# Fitting a helical minibinder to a glycosyl transferase domain

A cysteine sits in a loop, flanked by a glutamate and an arginine, with helices nearby. It marks the binding site on our target, a glycosyl transferase family 28 C-terminal domain-containing protein from the Terrabacteria group. The binder has 67 residues and three helices. All structures and binding outcomes here are computed, not measured.

Target sequence: MRIEMIFVAVGTTDFDDLVQTVDRFCPTLGEDVVMQIGHGHYEPQYARFFRFAPSLKPYYKSSSLVVAHGGLGTTIEVLEQGKPLVSVSNHDRYDRHQDDLLEILEAEGYLLWCRELSQLPEAIEQARRTTFKRYDRPECRIAEVIKDYLADYRGK

Starting binder: HEEFEELAPFAREFEELEAAAEADDDDANAAEEGLFYLFGRVVQFFHYNGGSYYSFRRLLRLFLLQQ

Computed backbone of the complex, before any changes:
Amino acid sequence: MRIEMIFVAVGTTDFDDLVQTVDRFCPTLGEDVVMQIGHGHYEPQYARFFRFAPSLKPYYKSSSLVVAHGGLGTTIEVLEQGKPLVSVSNHDRYDRHQDDLLEILEAEGYLLWCRELSQLPEAIEQARRTTFKRYDRPECRIAEVIKDYLADYRGK
Amino acid sequence: HEEFEELAPFAREFEELEAAAEADDDDANAAEEGLFYLFGRVVQFFHYNGGSYYSFRRLLRLFLLQQ
């Protein structure tokens, strides 16, 4: 029987609550758990972990599911790999901007936003049985919108 | 108004920040903060010109989605 891997990514900062929460219940999961903990202070007791790597792509590739903080870069990187994603906002860093990001992507069917850490076991189970839309990064349209507006604003 | 002319180069800056956000994790965090700051400037720009057409959330949707 092959054991699947769940990868937990918190980026290069820290998210001790997420790491500790998953570590506490990971012995009850059927998958192996590997965590990127960045600068975090909590060190997992059950899961394997590391702080930094030259690239996270090998970990995404080996995973059947990713649990991650709601940072823009991490989120896009995981979605482009085509992996099921359960995301959690890290409110300590970004004044709830992560909530807006995750709500938008969840509503479009790209990921599952887990709003409370206590719900992570249920969110993981739900994500296992969910078929998510494939994310394709759009071309930047904001620059074009600004340029078009400024071209029309002339002389005002 | 000179403030509006300050926004003219932001298109290039958005493109540069998007590319940096694809780099490594440290560069991605700094680019994310810069991008959100620029979103705020754009919202302020449209509000200052008598329009509320673009909110922070609307700009974020435009950035994230193919619509």

Each variant makes one or more swaps in the parent, the best design so far, and is compared with it. Swaps always refer to binder residues.

## Variant 1: A21H/D25E/E33A

I'd call A21H/D25E/E33A neutral for predicted binding. In helix 1, A21 only grazes target G73, while histidine hydrogen-bonds to target R137. In helix 2, D25E leaves a negative charge near target E77, and E33A gives up a salt bridge to target R93 and packing on Y94. Gain and loss may cancel, or each may matter little. The starting design remains the parent.

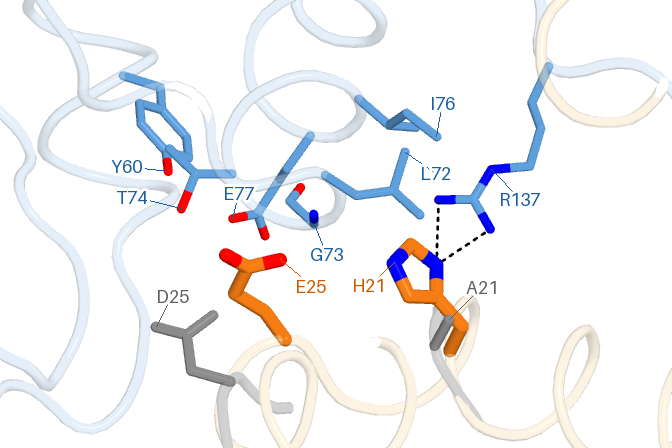
D25E and A21H near target G73, E77 and R137, with the old binder laid onto the new pose; old side chains are gray, new ones orange and target residues blue. Only one of the repeated predictions is pictured each time, with dashes for its possible hydrogen bonds; the text follows the consensus of the predictions, so the two can differ.

## Variant 2: S55I

S55I is evaluated for its effect on binding, and the prediction is favorable. The helix 3 serine makes no lasting contact, whereas isoleucine packs against target Y149. A branched hydrocarbon suits an aromatic ring, which probably explains the gain.

The whole pose also shifts: binder F14 picks up target C140 and A143, and binder E22 loses its salt bridge to target R137. The benefit may therefore be partly indirect. S55I is carried forward.

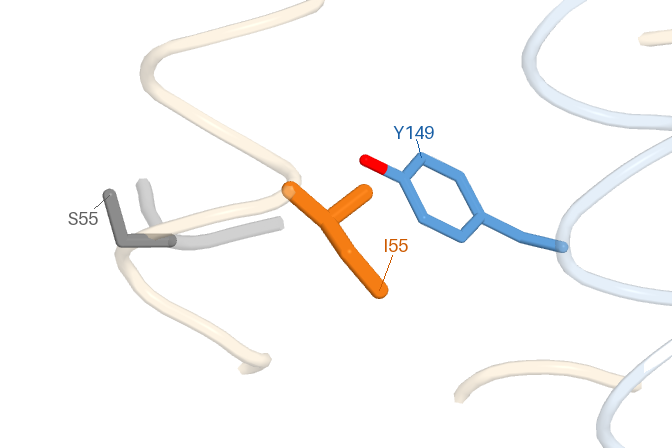
S55I beside target Y149.

## Variant 3: F39L

For F39L, the computed verdict is strongly detrimental. In the parent, this helix 2 phenylalanine rests on target L72; with leucine, the binder has no reliable modelled pose. Both side chains are hydrophobic, so the position seems to need the ring's size or flat shape, whether to meet the target or to brace the binder. F39 stays.

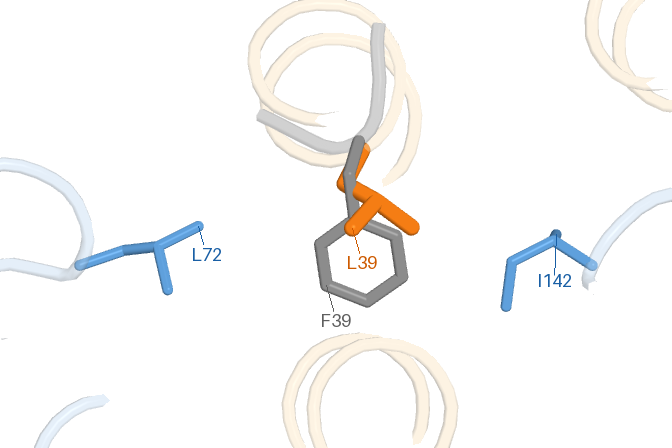
F39L laid onto the parent's pose, with target L72 and I142.

## Variant 4: Q66R

The Q66R form of the binder is predicted to grip the target about as tightly as the parent. Glutamine in the C-terminal tail lies against target P138, and arginine does the same. Proline offers the new charge no partner, so there is little apparent reason for a change. The swap is not kept.

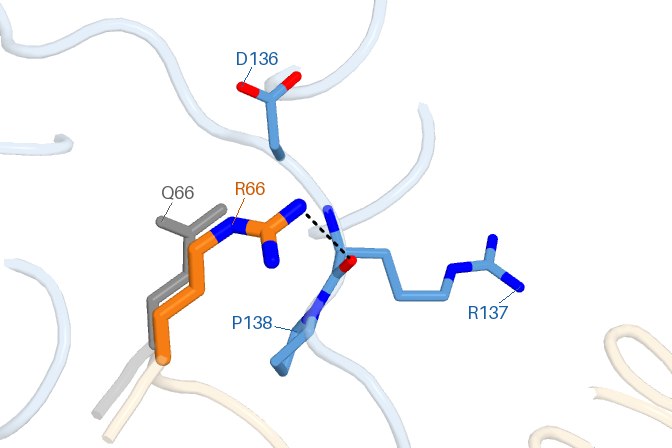
Q66R beside target D136, R137 and P138.

## Variant 5: L62A

For L62A, the model expects binding to rise. The helix 3 leucine packs on target V145, while alanine merely brushes V145, P138 and I142. Elsewhere, binder F39 gains contact with target I142, although binder H1 and H47 lose contacts.

Trimming a hydrophobic side chain usually costs packing. Here the leucine may have been holding the surfaces apart, so that a methyl group lets its neighbors settle more closely. L62A joins the parent.

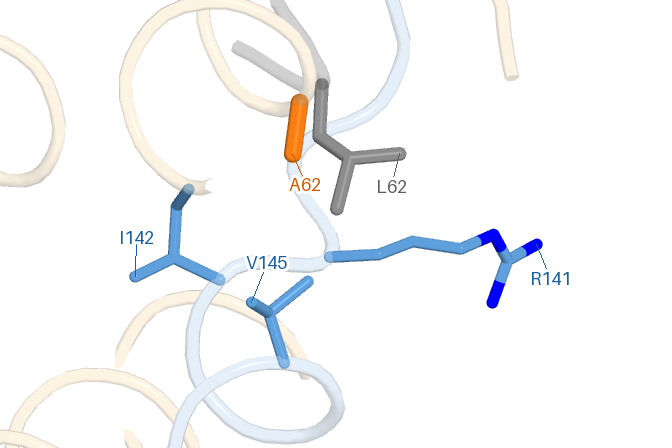
L62A with target R141, I142 and V145.

## Variant 6: E22K

I'd call E22K a winner for predicted binding. Since the earlier shift in pose, this helix 1 glutamate has lost its arginine partner, and it now sits near target E139, a like charge. Lysine packs against E139 and forms a salt bridge with it. Binder E3 also gains a hydrogen bond to target Y149.

Turning repulsion into attraction is the likely cause, and it shows why charges need rechecking whenever a pose moves. E22K is carried forward.

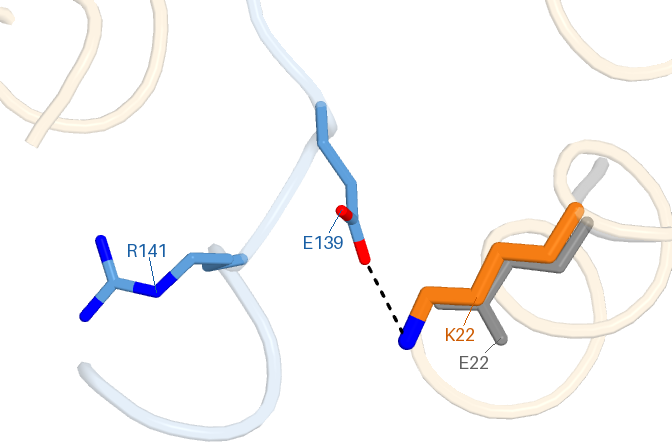
E22K with target E139 and R141.

## Variant 7: F4R

When F4R is evaluated for binding, the predicted effect is neutral. Near the start of helix 1, phenylalanine packs on target L150; arginine packs on both L150 and Y153. Its long aliphatic stem can apparently stand in for the ring at this end of the interface. The parent keeps F4.

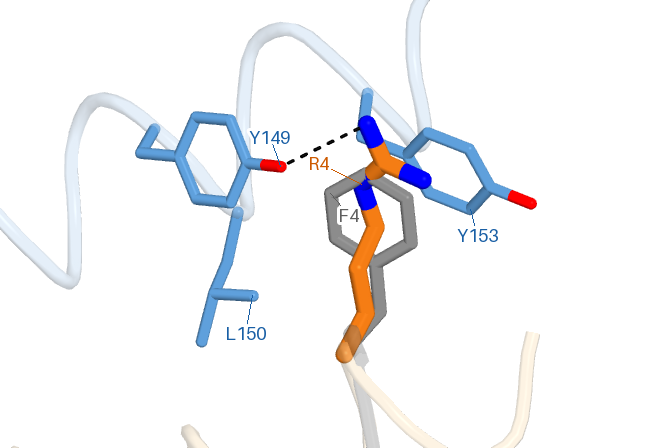
F4R against target Y149, L150 and Y153.

## Variant 8: F36E

The computed verdict on F36E is inconsequential. The helix 2 phenylalanine covers target L72, G73 and I76. Glutamate abandons that patch and makes a salt bridge with target R137. The new ion pair may repay the lost packing, since this position can reach either a nonpolar or a charged partner. The parent is unchanged.

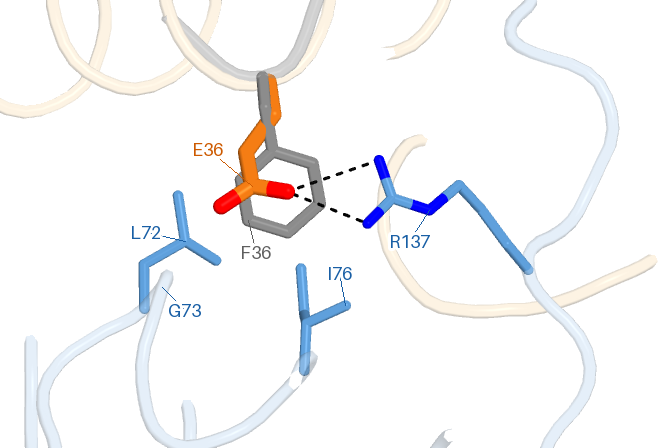
F36E among target L72, G73, I76 and R137.

## Variant 9: L60R

The L60R form is predicted to grip the target less tightly. In helix 3, leucine packs on target D100 and I104. Arginine keeps those contacts and adds a salt bridge to D100 and a hydrogen bond to target H97. However, binder H47 loses its hold on target Y94, and binder E3 its bond to target Y149.

The local contacts look richer and do not explain the decline. One possibility is that crowding a charged group against I104 costs more than the new bonds return. L60 stays.

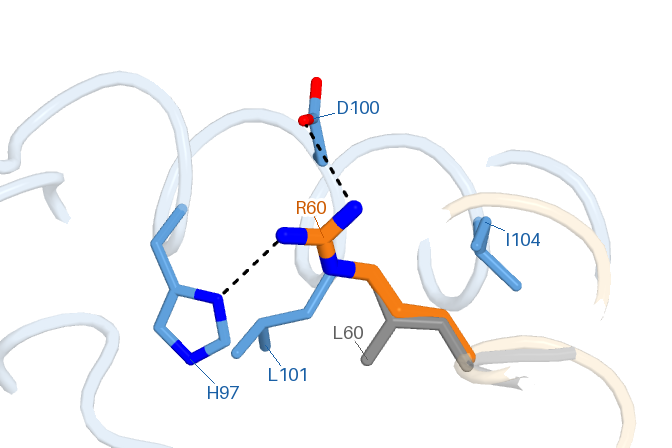
L60R with target H97, D100, L101 and I104.

## Variant 10: L59Q

For L59Q, the model expects binding to fall sharply. Leucine at this helix 3 position lies on target I142 and V145, and the glutamine variant finds no dependable pose. Glutamine is of similar size, but its amide needs hydrogen-bond partners that these two hydrocarbon side chains cannot supply. That mismatch is the probable cause, and the swap is dropped.

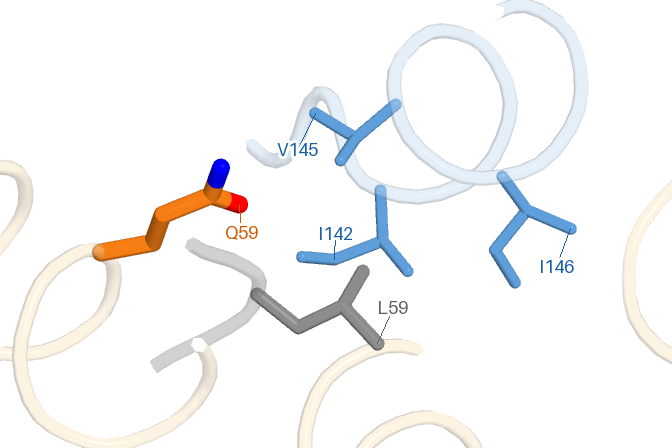
L59Q laid onto the parent's pose, with target I142, V145 and I146.

## Variant 11: L59D

I'd call L59D a heavy loser for predicted binding. Again the leucine that packs on target I142 and V145 is removed, and again no convincing pose emerges. Aspartate is shorter, charged and expensive to strip of water. Together, the two swaps suggest that position 59 needs a nonpolar side chain. L59 stays.

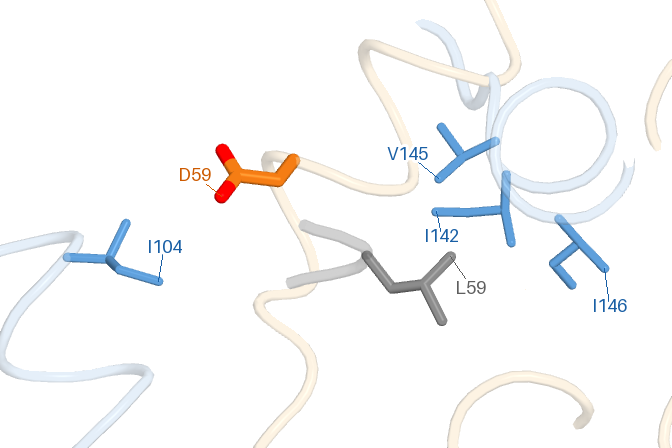
L59D laid onto the parent's pose, with target I104, I142, V145 and I146.

## Variant 12: F36L/G40N/Q66P

F36L/G40N/Q66P is evaluated as a set, and the predicted effect on binding is favorable. In helix 2, leucine keeps the phenylalanine's contact with target L72 but releases G73 and I76. Asparagine lightly touches L72, where glycine made no steady contact. In the tail, proline only skims target P138 and R141, whereas glutamine packed on P138.

The gains appear elsewhere. Binder E32, H47 and A62 form hydrogen bonds involving backbone atoms with target R137, R93 and R141, respectively, while binder R61 loses its salt bridge to target E108. The binder may be seated better overall, but no single swap can take the credit. All three enter the parent.

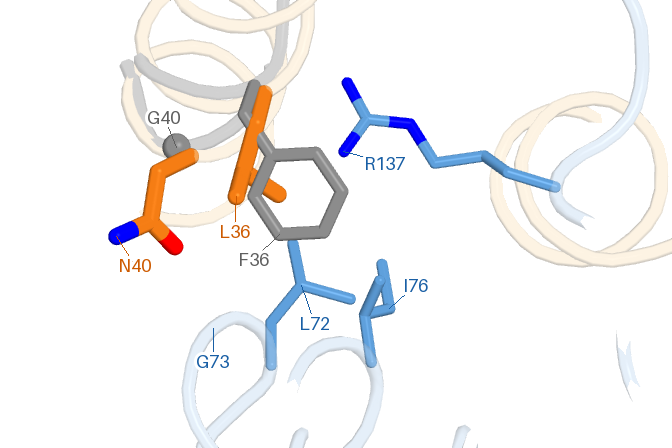
F36L and G40N with target L72, G73, I76 and R137.

## Variant 13: H1S/E18V/Q44D

For H1S/E18V/Q44D, the computed verdict is detrimental. The N-terminal histidine grazes target Y153, and serine makes a backbone hydrogen bond there. Position 44, in helix 2, has no steady target contact in either form.

The largest change is in helix 1. E18 packs on target C140, R141 and A143 and hydrogen-bonds to the backbone of I142 and A143. A carboxylate is well suited to the free amide groups at the start of a helix; valine cannot accept these bonds and barely reaches C140. E18V is thus the likeliest cause, though it is not tested alone. None of the swaps is kept.

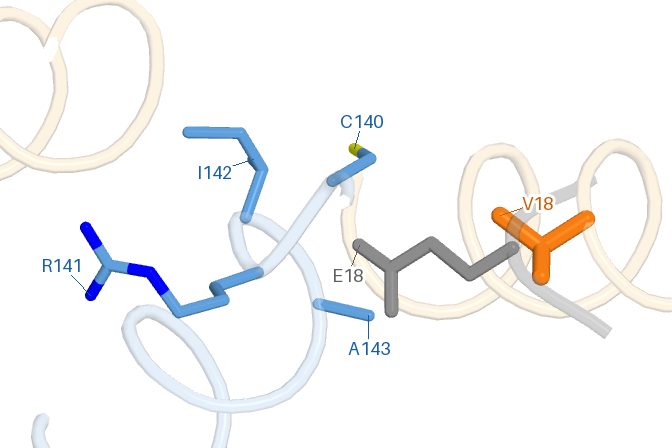
E18V with target C140, R141, I142 and A143.

## Variant 14: F4R

Tried in the current parent, the F4R form is predicted to hold the target about as tightly. Phenylalanine now packs on target Y149 and Y153. Arginine packs on L150 and Y153 and hydrogen-bonds to Y153, but also approaches the like charge of target R154. Position 4 again appears to accept either large side chain, and F4 stays.

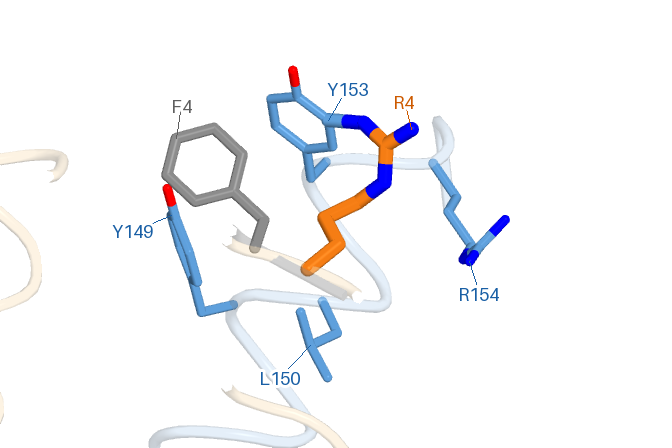
F4R with target Y149, L150, Y153 and R154.

## Variant 15: A11N/L60D/R61Q

For A11N/L60D/R61Q, the model expects binding to fall steeply. In the parent, A11 in helix 1 packs on target I146. In helix 3, L60 packs on target D100, L101 and I104, and R61 on I104. The variant has no trustworthy pose from which to read new contacts.

L60D is a plausible culprit, since it would put a carboxylate beside both D100 and a nonpolar patch, and L60R also lowers predicted binding. The other swaps may contribute, however. The parent stands.

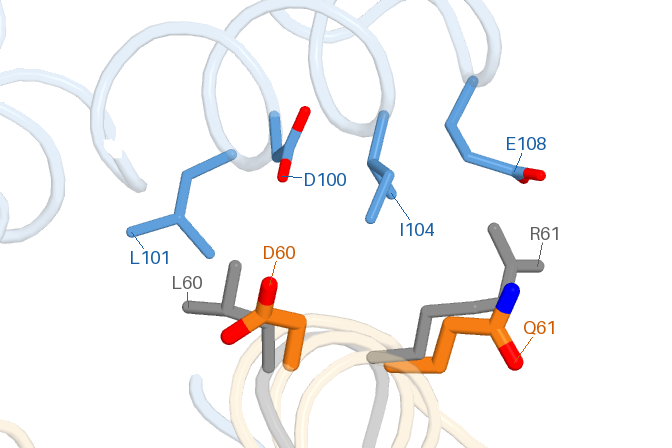
L60D and R61Q with target D100, L101, I104 and E108.

## Variant 16: Q67N

I'd call Q67N neutral for predicted binding. The C-terminal glutamine packs on target R141; the shorter asparagine does too and adds a hydrogen bond. Such a bond at a chain end probably competes with water and is worth little. The swap is not kept.

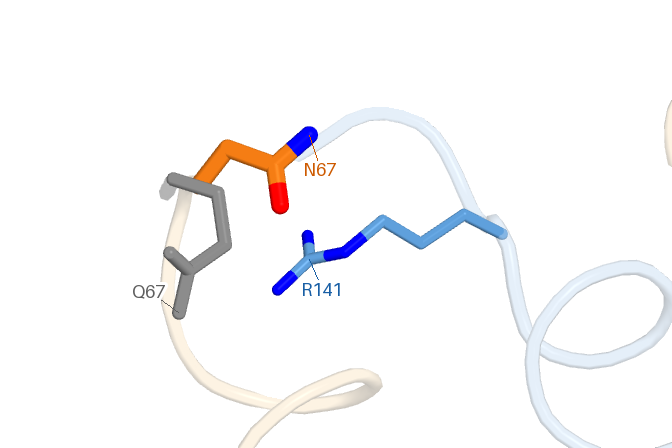
Q67N beside target R141.

## Variant 17: E32L

E32L is evaluated for binding, and the prediction is unfavorable. The helix 2 glutamate holds target R137 through a salt bridge and a backbone hydrogen bond. Leucine loses both and packs on target I76 instead. Binder F14 and E18 also lose some contacts around the target's cysteine loop. The new packing apparently cannot replace the polar link, so E32 stays.

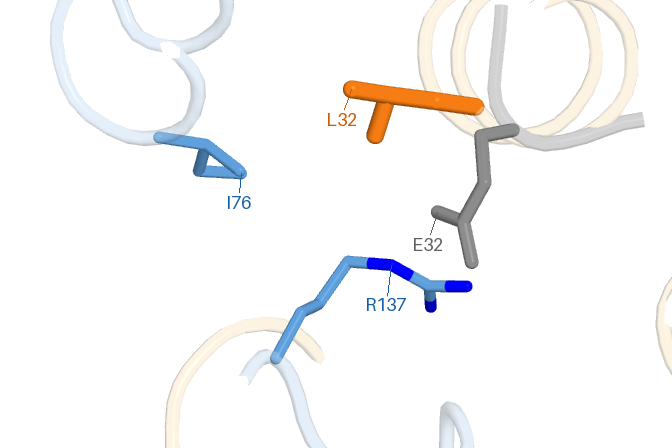
E32L with target I76 and R137, the old binder laid onto the new pose.

## Variant 18: A8F/F10Y/E32K

The computed verdict on A8F/F10Y/E32K is detrimental. In helix 1, A8F turns a light touch on target L150 into full packing, while F10Y leaves a marginal contact with target I146 as it was. At position 32, lysine keeps the backbone hydrogen bond to target R137 but loses the salt bridge, although binder E33 now forms one with R137.

Losing the acid at position 32 would explain both this result and E32L, but the three swaps cannot be separated. The parent is retained.

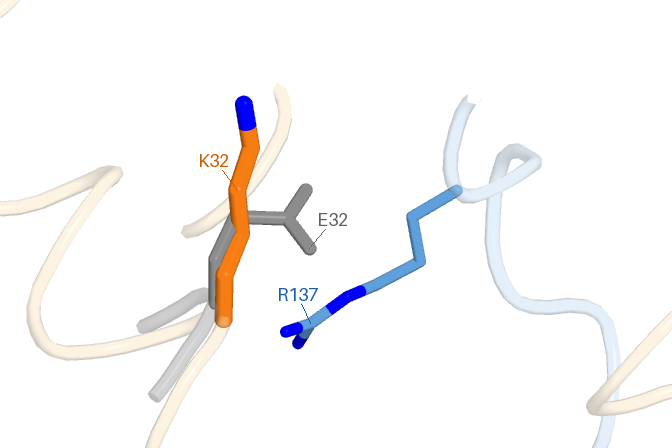
E32K beside target R137.

## The final design

The best design is variant 12, which carries E22K/F36L/G40N/S55I/L62A/Q66P. Its predicted binding is far better than that of the starting binder, and its interface is modelled with confidence.

Final binder: HEEFEELAPFAREFEELEAAAKADDDDANAAEEGLLYLFNRVVQFFHYNGGSYYIFRRLLRAFLLPQ

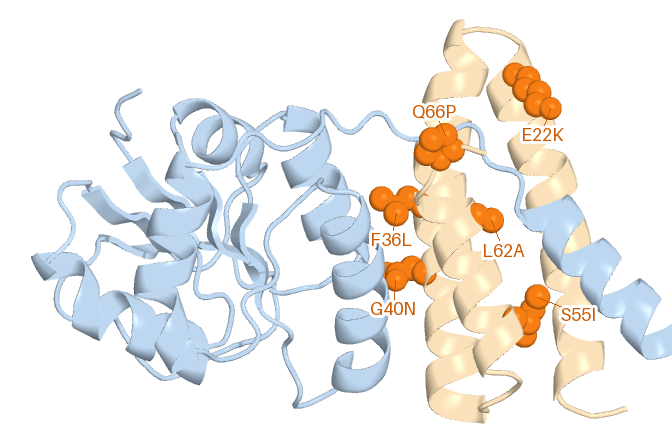
The whole final complex, with the target pale blue, the binder pale orange and the side chains that differ from the start as orange spheres.

## What this target wants

The predictions favor a nonpolar center. Binder L59 lies on target I142 and V145, F39 on L72 and I142, and L60 on L101 and I104, while I55 extends the packing to target Y149. Position 39 prefers phenylalanine to leucine, and position 62 prefers alanine to leucine, so fit matters as well as hydrophobicity.

Around the cysteine loop, the predictions favor matched polar groups: lysine at binder position 22 for target E139, glutamate at 32 for target R137 and, less certainly, glutamate at 18 for the backbone of target I142 and A143. Binder positions 4, 36, 66 and 67 tolerate the swaps tried.

The things to avoid are polar side chains at binder position 59, charge at 60, a smaller side chain at 39 and an acid facing target E139. An added hydrogen bond or salt bridge does not by itself promise better predicted binding.